# Mutating a minibinder against a YdhG-like domain-containing protein

The starting design is a 94-residue minibinder that lies against its target, a YdhG-like domain-containing protein, mainly through helices 2 and 3. All structures and binding outcomes here are computed, not measured.

Target: MTEKHPTLDVIETYPDPVRNRLMQLRGLILETALKSEHVGEVQETLKWGQPSFLTVKPKSGTTIRIDKDTSDLGDVALYVNCQTSLVSDWRALYPHIEFGGNRSVHFKAEDPLPENEIYQMISMALTYHVKKR

Starting binder: MSKKERNEKFEEVMREFAEDAKEAAKKEPSKNSATLWPPDVGDVGPISVKGVSLEDFRLVIEASIERAVSKGLPRQDAIFVFDDLDEEYERQTQ

Modelled complex:
Amino acid sequence: MTEKHPTLDVIETYPDPVRNRLMQLRGLILETALKSEHVGEVQETLKWGQPSFLTVKPKSGTTIRIDKDTSDLGDVALYVNCQTSLVSDWRALYPHIEFGGNRSVHFKAEDPLPENEIYQMISMALTYHVKKR
Amino acid sequence: MSKKERNEKFEEVMREFAEDAKEAAKKEPSKNSATLWPPDVGDVGPISVKGVSLEDFRLVIEASIERAVSKGLPRQDAIFVFDDLDEEYERQTQ
Repeated sequence: MTEKHPTLDVIETYPDPVRNRLMQLRGLILETALKSEHVGEVQETLKWGQPSFLTVKPKSGTTIRIDKDTSDLGDVALYVNCQTSLVSDWRALYPHIEFGGNRSVHFKAEDPLPENEIYQMISMALTYHVKKR
Repeated sequence: MSKKERNEKFEEVMREFAEDAKEAAKKEPSKNSATLWPPDVGDVGPISVKGVSLEDFRLVIEASIERAVSKGLPRQDAIFVFDDLDEEYERQTQ
């Protein structure tokens, strides 16, 4: 795929190590979507200037957003709709990971990303509306 | 900024958002109708939005985010509130 995307332009504006970690999170989101049989088309777009990933056709989950973290919890973050149960569920699964309120999970850029946990969290978000057996 | 001060500013922003949505409906009426509960903004009751196309609704959102920032609210906070409302408006009307 050789397409240049506006989300990449935004991520590229950040200095490392934030830029590198945002690129890693983007890759994990896209890879998780490709591997899941319940997730169809994912739209990667900017919403209000923020890199966003929407499940479309079918609308299997809820929007994932990624950005620089301006709080004291981390350097980069993944955000979800705060009216979902996602962060509550994630917190129960991963007490060692730093979460914010009902909407965010935070990572320090100096630490390696916990990729297995992140894949699971992304999968839960992208399939949030799918009825599980 | 205190949580009380933050919520008071969001209350004003949400009032202006509702007024702007009413004005948008006058320009090019739509059949859309939704009831929205603004998240994470304190004790703001539901907002009825009637007659606004999704395209015009998103223009009102953009203006509302800028107003929130001009009042000193963090841009990220405003984006989270209004993007959640955008997702819900689309769900109720599309």

The binder's Arg58, Ile61, Ile65 and Ile79 gather around Trp48 on a target loop, while its Phe80 rests against target Tyr79 and Arg103. Along binder helix 3, Asp83, Asp84, Asp86 and Glu90 form salt bridges with a basic target surface made of Lys47, Lys59, Arg65 and Arg103. Each mutant is built on and compared with the parent, meaning the best design so far.

## Ile61 to Val

Q: Is the Ile61 to Val mutant at least as good a binder as the parent?

A: Yes, it is predicted to match it. This helix 2 residue still touches target Trp48 when shortened by a carbon, so the extra bulk seems dispensable. Some contacts shift elsewhere, and the parent is kept.

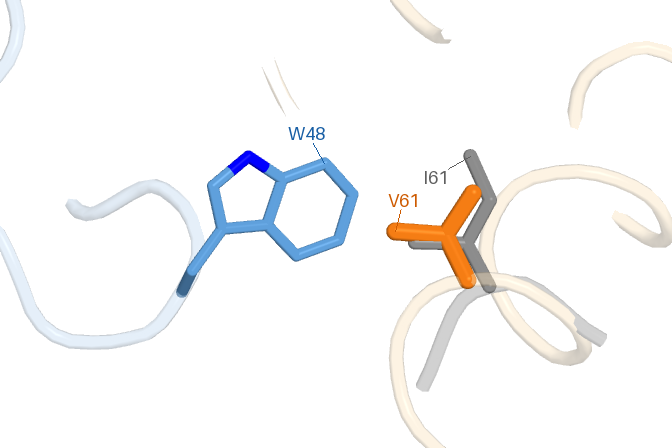
Binder Ile61 to Val beside target Trp48, with the old side chain gray, the new one orange and the target blue. These views use one predicted model apiece and draw its polar contacts as dashes; the text follows the consensus of the predictions, so the two can differ.

## Asp86 to Leu

Q: Does the Asp86 to Leu mutant lose affinity?

A: Yes, predicted affinity falls sharply. Asp86 in helix 3 pairs with target Lys47 and lies against Trp48. The mutant cannot be placed reliably on the target, perhaps because leucine cannot form that salt bridge. Asp86 stays.

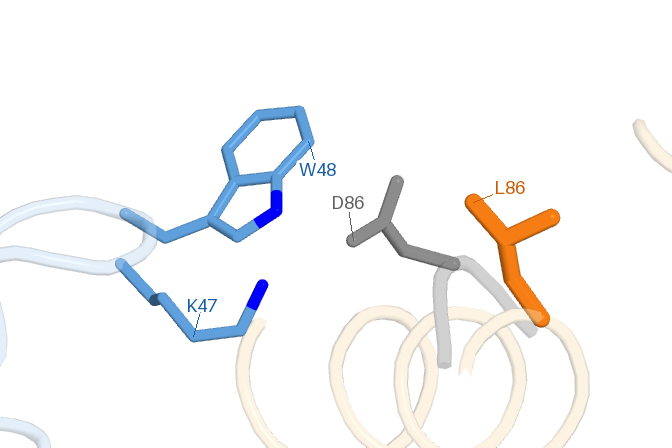
Asp86 to Leu, with target Lys47 and Trp48.

## Trp37 to Tyr

Q: After Trp37 to Tyr, does binding go down?

A: No, predicted binding goes up, and this mutant becomes the parent. The loop tryptophan makes a backbone hydrogen bond to target Gln83, which the smaller tyrosine only grazes. Elsewhere, binder Glu62 meets target Trp48 and binder Gln76 meets target Tyr79, while binder Asp84 loses its salt bridge to target Arg65. Those shifts also accompany Ile61 to Val, so they do not explain the gain.

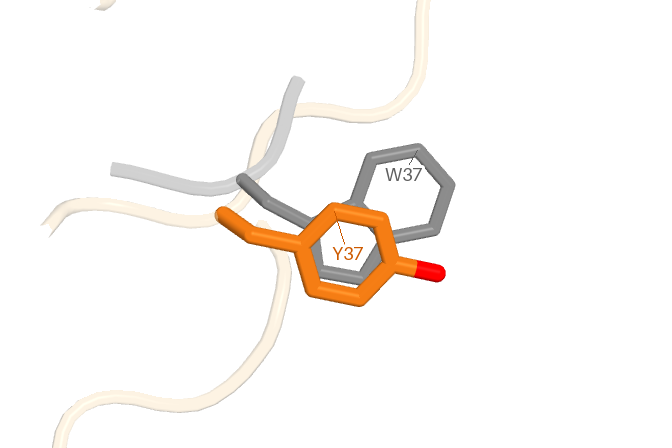
Trp37 to Tyr, with no target residue near enough to draw.

## Asp40 to Gln, Glu62 to Leu and Glu87 to Gln

Q: Are Asp40 to Gln, Glu62 to Leu and Glu87 to Gln together an improvement?

A: No, they are a large predicted regression and are dropped. In the parent, loop residue Asp40 brushes target Arg103, Glu62 in helix 2 touches target Trp48, and Glu87 in helix 3 hydrogen-bonds to target Thr62 and Asn81. The mutant has no dependable bound structure. Removing acids near a basic surface may be the cause, but no single mutation can be blamed.

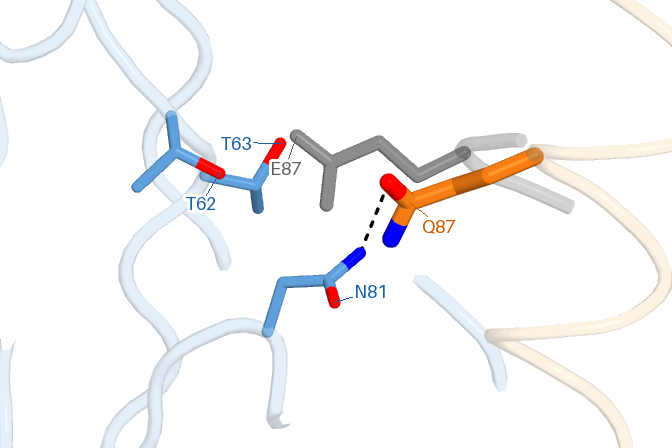
Glu87 to Gln, with target Thr62, Thr63 and Asn81.

## Pro39 to Val

Q: What is the net effect of changing Pro39 to Val?

A: A large net loss in modelled binding, so Pro39 stays. The loop proline rests on target Cys82, and valine reaches Gln83 as well. Despite new polar contacts from binder Asp84 and Glu87, binder Gln76 lets go of target Gln50 and Tyr79. Proline's rigid ring may help set how the binder sits.

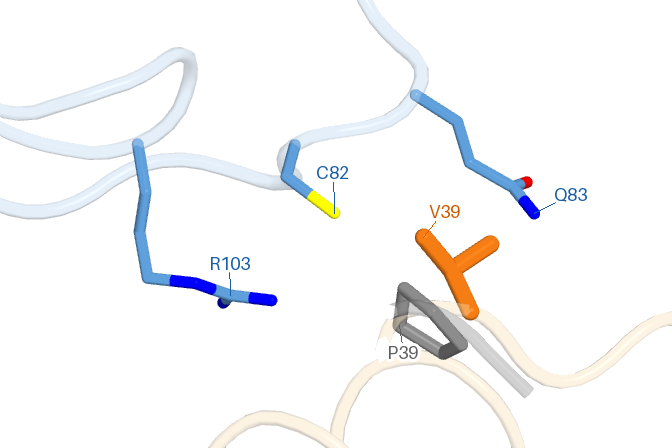
Pro39 to Val, with target Cys82, Gln83 and Arg103.

## Arg58 to Glu

Q: What is the expected outcome of Arg58 to Glu?

A: Probably weaker binding, so the parent is kept. Arg58 in helix 2 sits near the like-charged target Lys47, and glutamate removes that repulsion while still touching target Trp48. Binder Asp84 gains salt bridges, but binder Gln76 trades target Gln50 and Tyr79 for Thr70, which may outweigh the benefit.

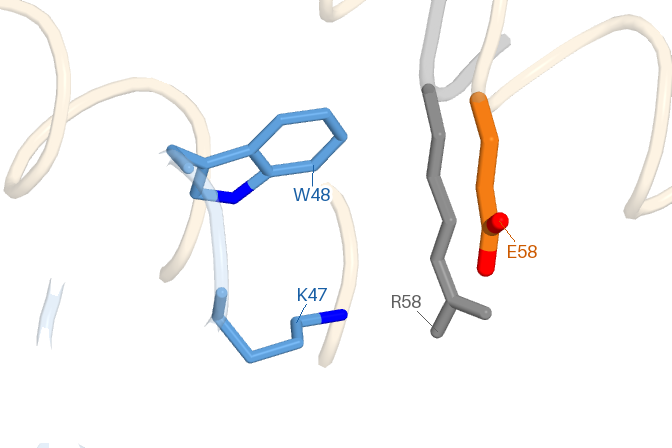
Arg58 to Glu, with target Lys47 and Trp48.

## Asp86 to Glu

Q: Does the Asp86 to Glu mutant at least equal the parent?

A: No, it is predicted to fall far short, with no trustworthy binding arrangement. Glutamate keeps the charge but is a carbon longer. Taken with the leucine result, this suggests that the spot beside target Lys47 and Trp48 needs aspartate's short reach as well as its charge. Asp86 stays.

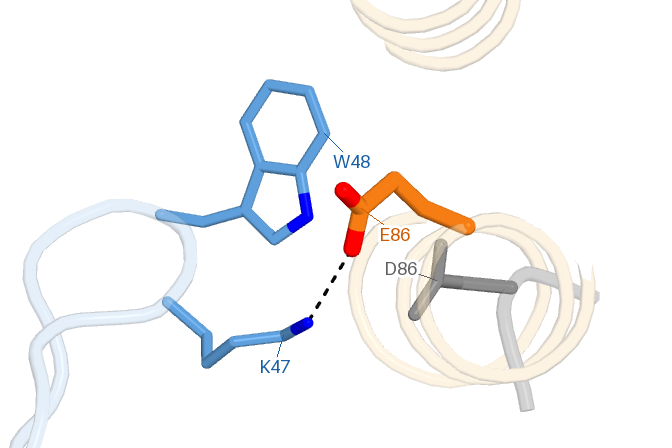
Asp86 to Glu, with target Lys47 and Trp48.

## Lys50 to Ile, Arg58 to Glu and Phe80 to Asn

Q: Does combining Lys50 to Ile, Arg58 to Glu and Phe80 to Asn cost affinity?

A: No, predicted affinity rises greatly, and all three enter the parent. Binder position 50, in strand 2, has no lasting target contact either way, and Glu58 still touches target Trp48. In helix 3, Phe80 lies against target Tyr79 and Arg103, whereas Asn80 hydrogen-bonds to target Arg65 and makes a backbone hydrogen bond with Arg103. A small amide plausibly suits these arginines better than a phenyl ring. Still, Asn80 is not tested alone, and Glu58, unfavorable by itself, may act differently here.

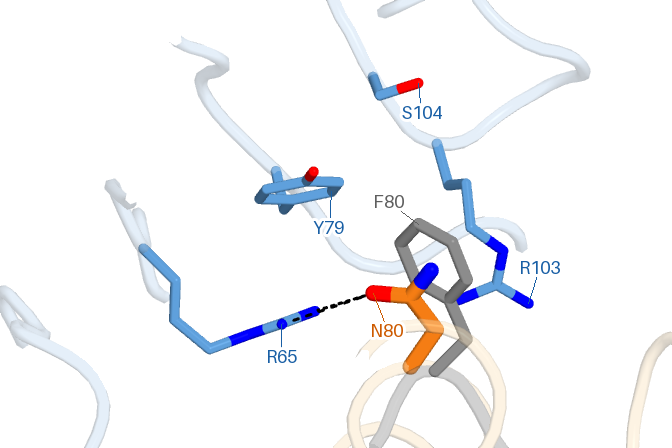
Phe80 to Asn, with target Arg65, Tyr79, Arg103 and Ser104.

## Ala18 to Lys, Val41 to Arg and Gln76 to Asn

Q: Does binding drop after Ala18 to Lys, Val41 to Arg and Gln76 to Asn?

A: Yes, computed binding drops, and none is kept. Positions 18 in helix 1 and 41 in a loop make no consistent target contact before or after. In helix 3, Gln76 hydrogen-bonds to target Gln50 and leans on Tyr79. Asn76 does likewise and adds hydrogen bonds to target Tyr79 and the Lys68 backbone, so the contacts do not explain the loss.

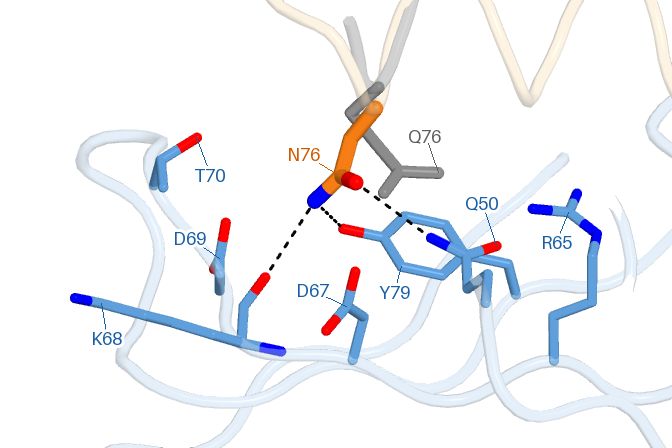
Gln76 to Asn, with target residues including Gln50, Lys68 and Tyr79.

## Glu11 to Arg

Q: Does Glu11 to Arg improve binding?

A: No, predicted binding is neither better nor worse. Neither side chain engages the target from this helix 1 site, which is probably why a charge reversal is tolerated. The parent is unchanged.

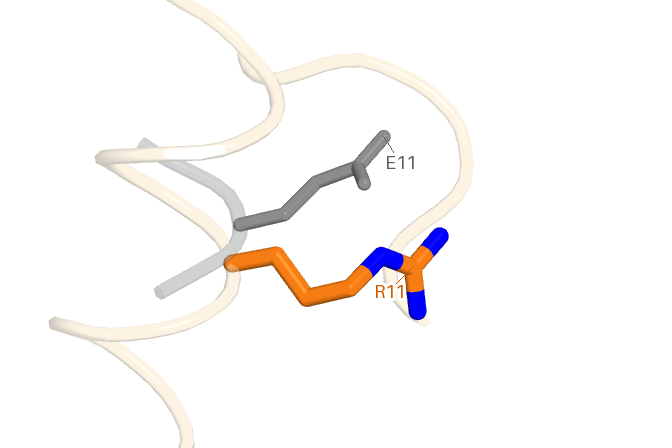
Glu11 to Arg, with no target residue close enough to show.

## Gln76 to Phe, Asn80 to Tyr and Glu87 to Thr

Q: What is the net effect of Gln76 to Phe, Asn80 to Tyr and Glu87 to Thr?

A: A large predicted loss, so the parent stands. The original helix 3 residues hydrogen-bond to target Gln50, Arg65, Arg103, Thr62 and Asn81, and the mutant finds no convincing placement. Bulky rings and a shorter side chain probably disrupt this polar network, though their separate effects are unknown.

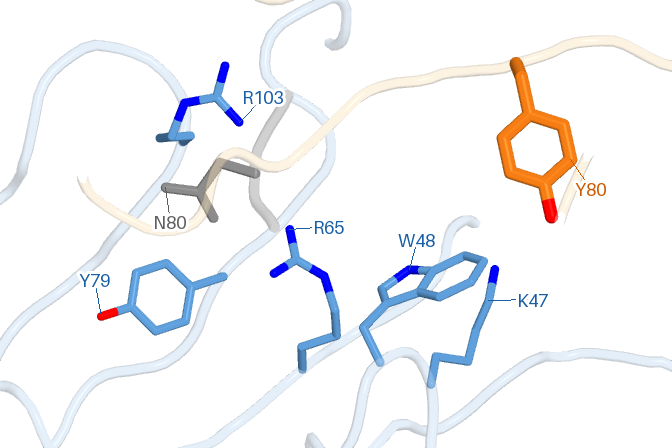
Asn80 to Tyr, with the mutant laid onto the parent's pose beside target Lys47, Trp48, Arg65, Tyr79 and Arg103.

## Glu62 to Asp

Q: What should be expected from Glu62 to Asp?

A: Binding is expected to stay about the same. Both acids touch target Trp48 from helix 2, so length seems to matter less here than at binder position 86. Glu62 is retained.

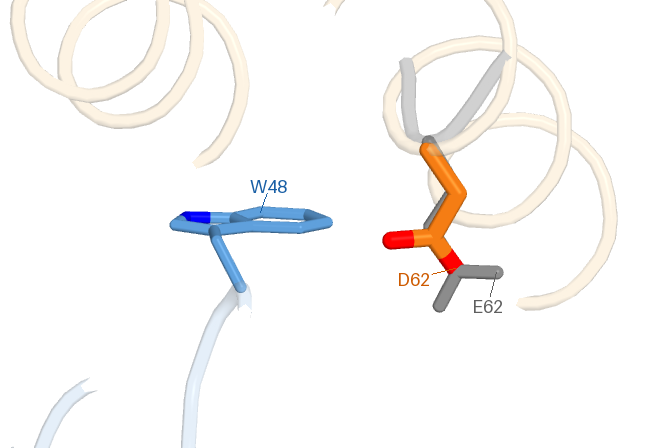
Glu62 to Asp, with target Trp48.

## Ile79 to Met

Q: Does the Ile79 to Met mutant meet the parent's standard?

A: Yes, it matches it in predicted binding. Like isoleucine, methionine sits against target Trp48 and Gln50 from helix 3, as might be expected of a flexible hydrophobic side chain of similar size. The parent keeps Ile79.

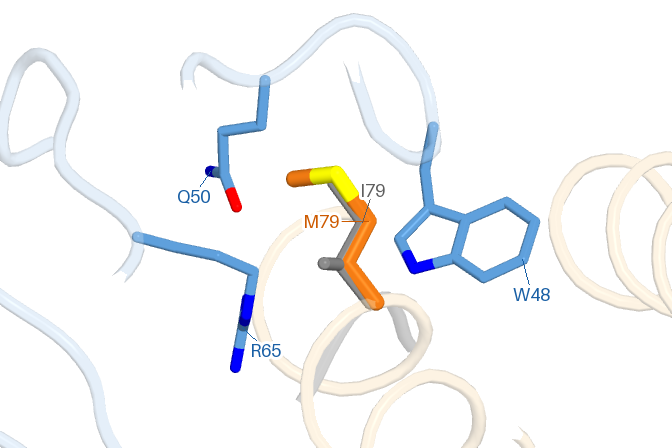
Ile79 to Met, with target Trp48, Gln50 and Arg65.

## Ser33 to Glu

Q: Does the Ser33 to Glu mutant lose affinity?

A: No, computed affinity is preserved. This strand 1 position has no persistent target contact with either residue, so the added charge apparently finds no partner. Ser33 stays.

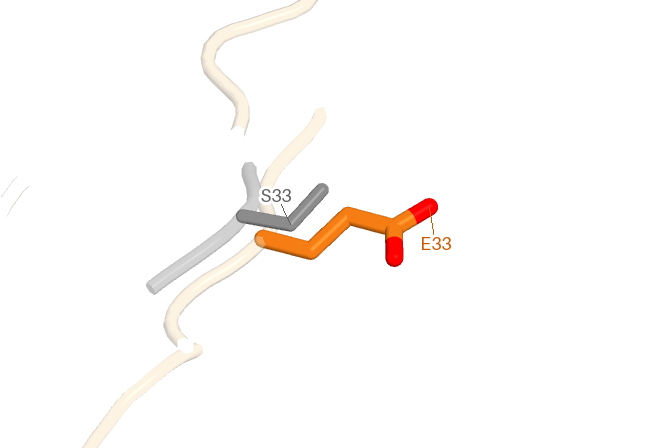
Ser33 to Glu, with no target residue within drawing distance.

## Gln76 to Asn

Q: Does binding go down with Gln76 to Asn alone?

A: Yes, predicted binding goes down, and Gln76 stays. Asparagine again keeps the contacts with target Gln50 and Tyr79 and adds hydrogen bonds to Tyr79 and the Lys68 backbone. The contacts offer no clear reason, although a shorter side chain might draw helix 3 into a less favorable position. This mutation could account for the loss in the earlier mutant that carries it.

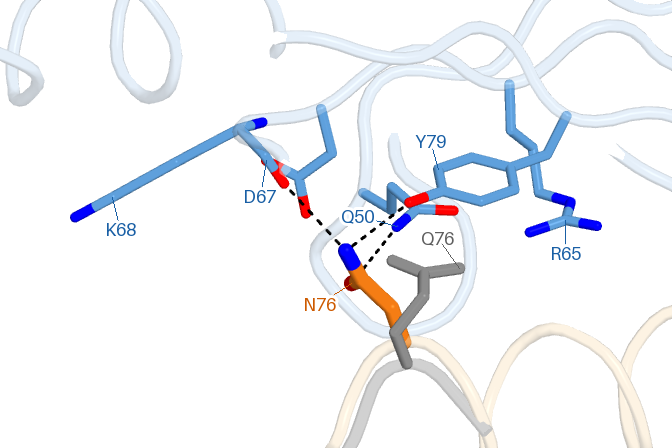
Gln76 to Asn, with target Gln50, Arg65, Asp67, Lys68 and Tyr79.

## Asp40 to Tyr, Asp84 to His and Asp86 to Met

Q: Do Asp40 to Tyr, Asp84 to His and Asp86 to Met improve on the parent?

A: No, modelled binding is far worse, and all are discarded. Tyr40, like Asp40, only skims the target. In helix 3, Asp84 forms a salt bridge with target Arg103 and a hydrogen bond to the Cys82 backbone, whereas His84 simply rests on Cys82 and Gln83. Met86 still touches target Trp48, but both it and binder Asp83 lose the pairing with target Lys47, which binder Glu58 takes up. The broken salt bridges probably contribute, though each mutation's share is unresolved.

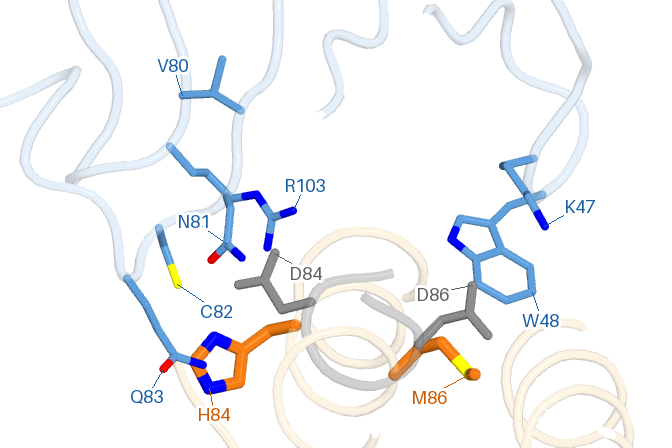
Asp84 to His and Asp86 to Met, with target residues including Lys47, Trp48, Cys82, Gln83 and Arg103.

## Ile79 to Trp

Q: On balance, what does Ile79 to Trp do to binding?

A: It gives a predicted net loss, so Ile79 stays. Tryptophan keeps the contacts with target Trp48 and Gln50 and adds a hydrogen bond to the Trp48 backbone, but binder Asp83 no longer presses against Trp48. Since methionine is tolerated, the larger ring may be crowding the site.

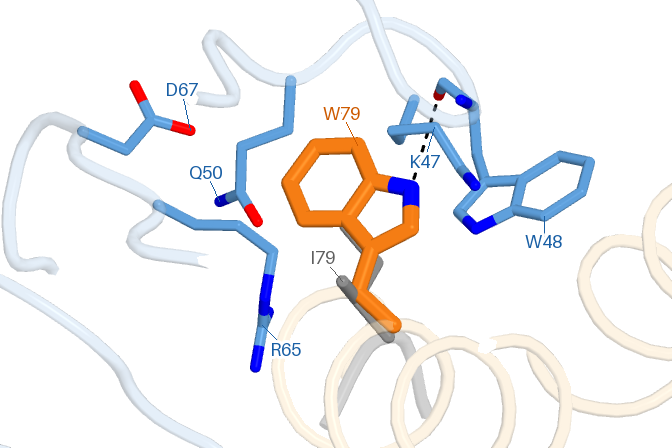
Ile79 to Trp, with target Lys47, Trp48, Gln50, Arg65 and Asp67.

## Glu87 to Ser

Q: What is the expected outcome of Glu87 to Ser?

A: Weaker binding is predicted, so Glu87 stays. Glutamate hydrogen-bonds to target Thr62 and Asn81, while serine scarcely reaches Asn81 and is probably too short for the role. Binder Asp83 also loses its salt bridge to target Lys47.

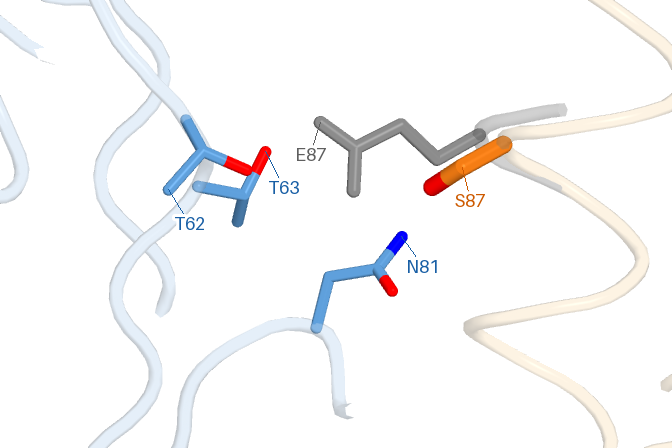
Glu87 to Ser, with target Thr62, Thr63 and Asn81.

## The final design and what the target favors

The best design carries Trp37 to Tyr, Lys50 to Ile, Arg58 to Glu and Phe80 to Asn. It is predicted to bind far better than the starting design, with a confidently modelled interface.

Final binder: MSKKERNEKFEEVMREFAEDAKEAAKKEPSKNSATLYPPDVGDVGPISVIGVSLEDFELVIEASIERAVSKGLPRQDAINVFDDLDEEYERQTQ

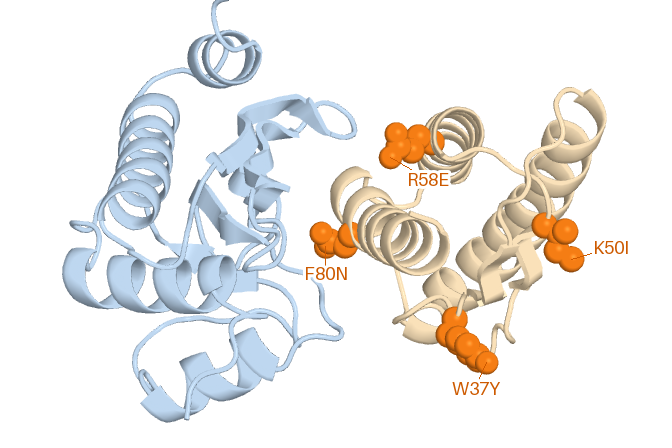
The final complex, with the target pale blue, the binder pale orange and side chains that differ from the start as orange spheres.

The predictions favor an acidic, polar face on binder helix 3. Asp83 pairs with target Lys47 and Arg65, Asp84 with Arg103, Asp86 with Lys47, and Glu90 with Lys59, although positions 83 and 90 are untested. Hydrogen bonds come from binder Gln76, Asn80 and Glu87, and reach appears to matter: glutamine is favored over asparagine at 76, aspartate over glutamate at 86, and glutamate over serine at 87.

Around target Trp48, they favor medium-sized hydrophobic side chains, with Ile or Val at binder position 61 and Ile or Met at 79, alongside Ile65. In the binder loop they favor Tyr37 and Pro39. Ile50, Glu58 and Asn80 are supported only as a set.

The predictions argue against stripping acids from the interface, putting tryptophan at binder position 79, or assuming that extra hydrogen bonds mean tighter binding. Changing the charge away from the interface, at binder positions 11 and 33, brings no computed benefit.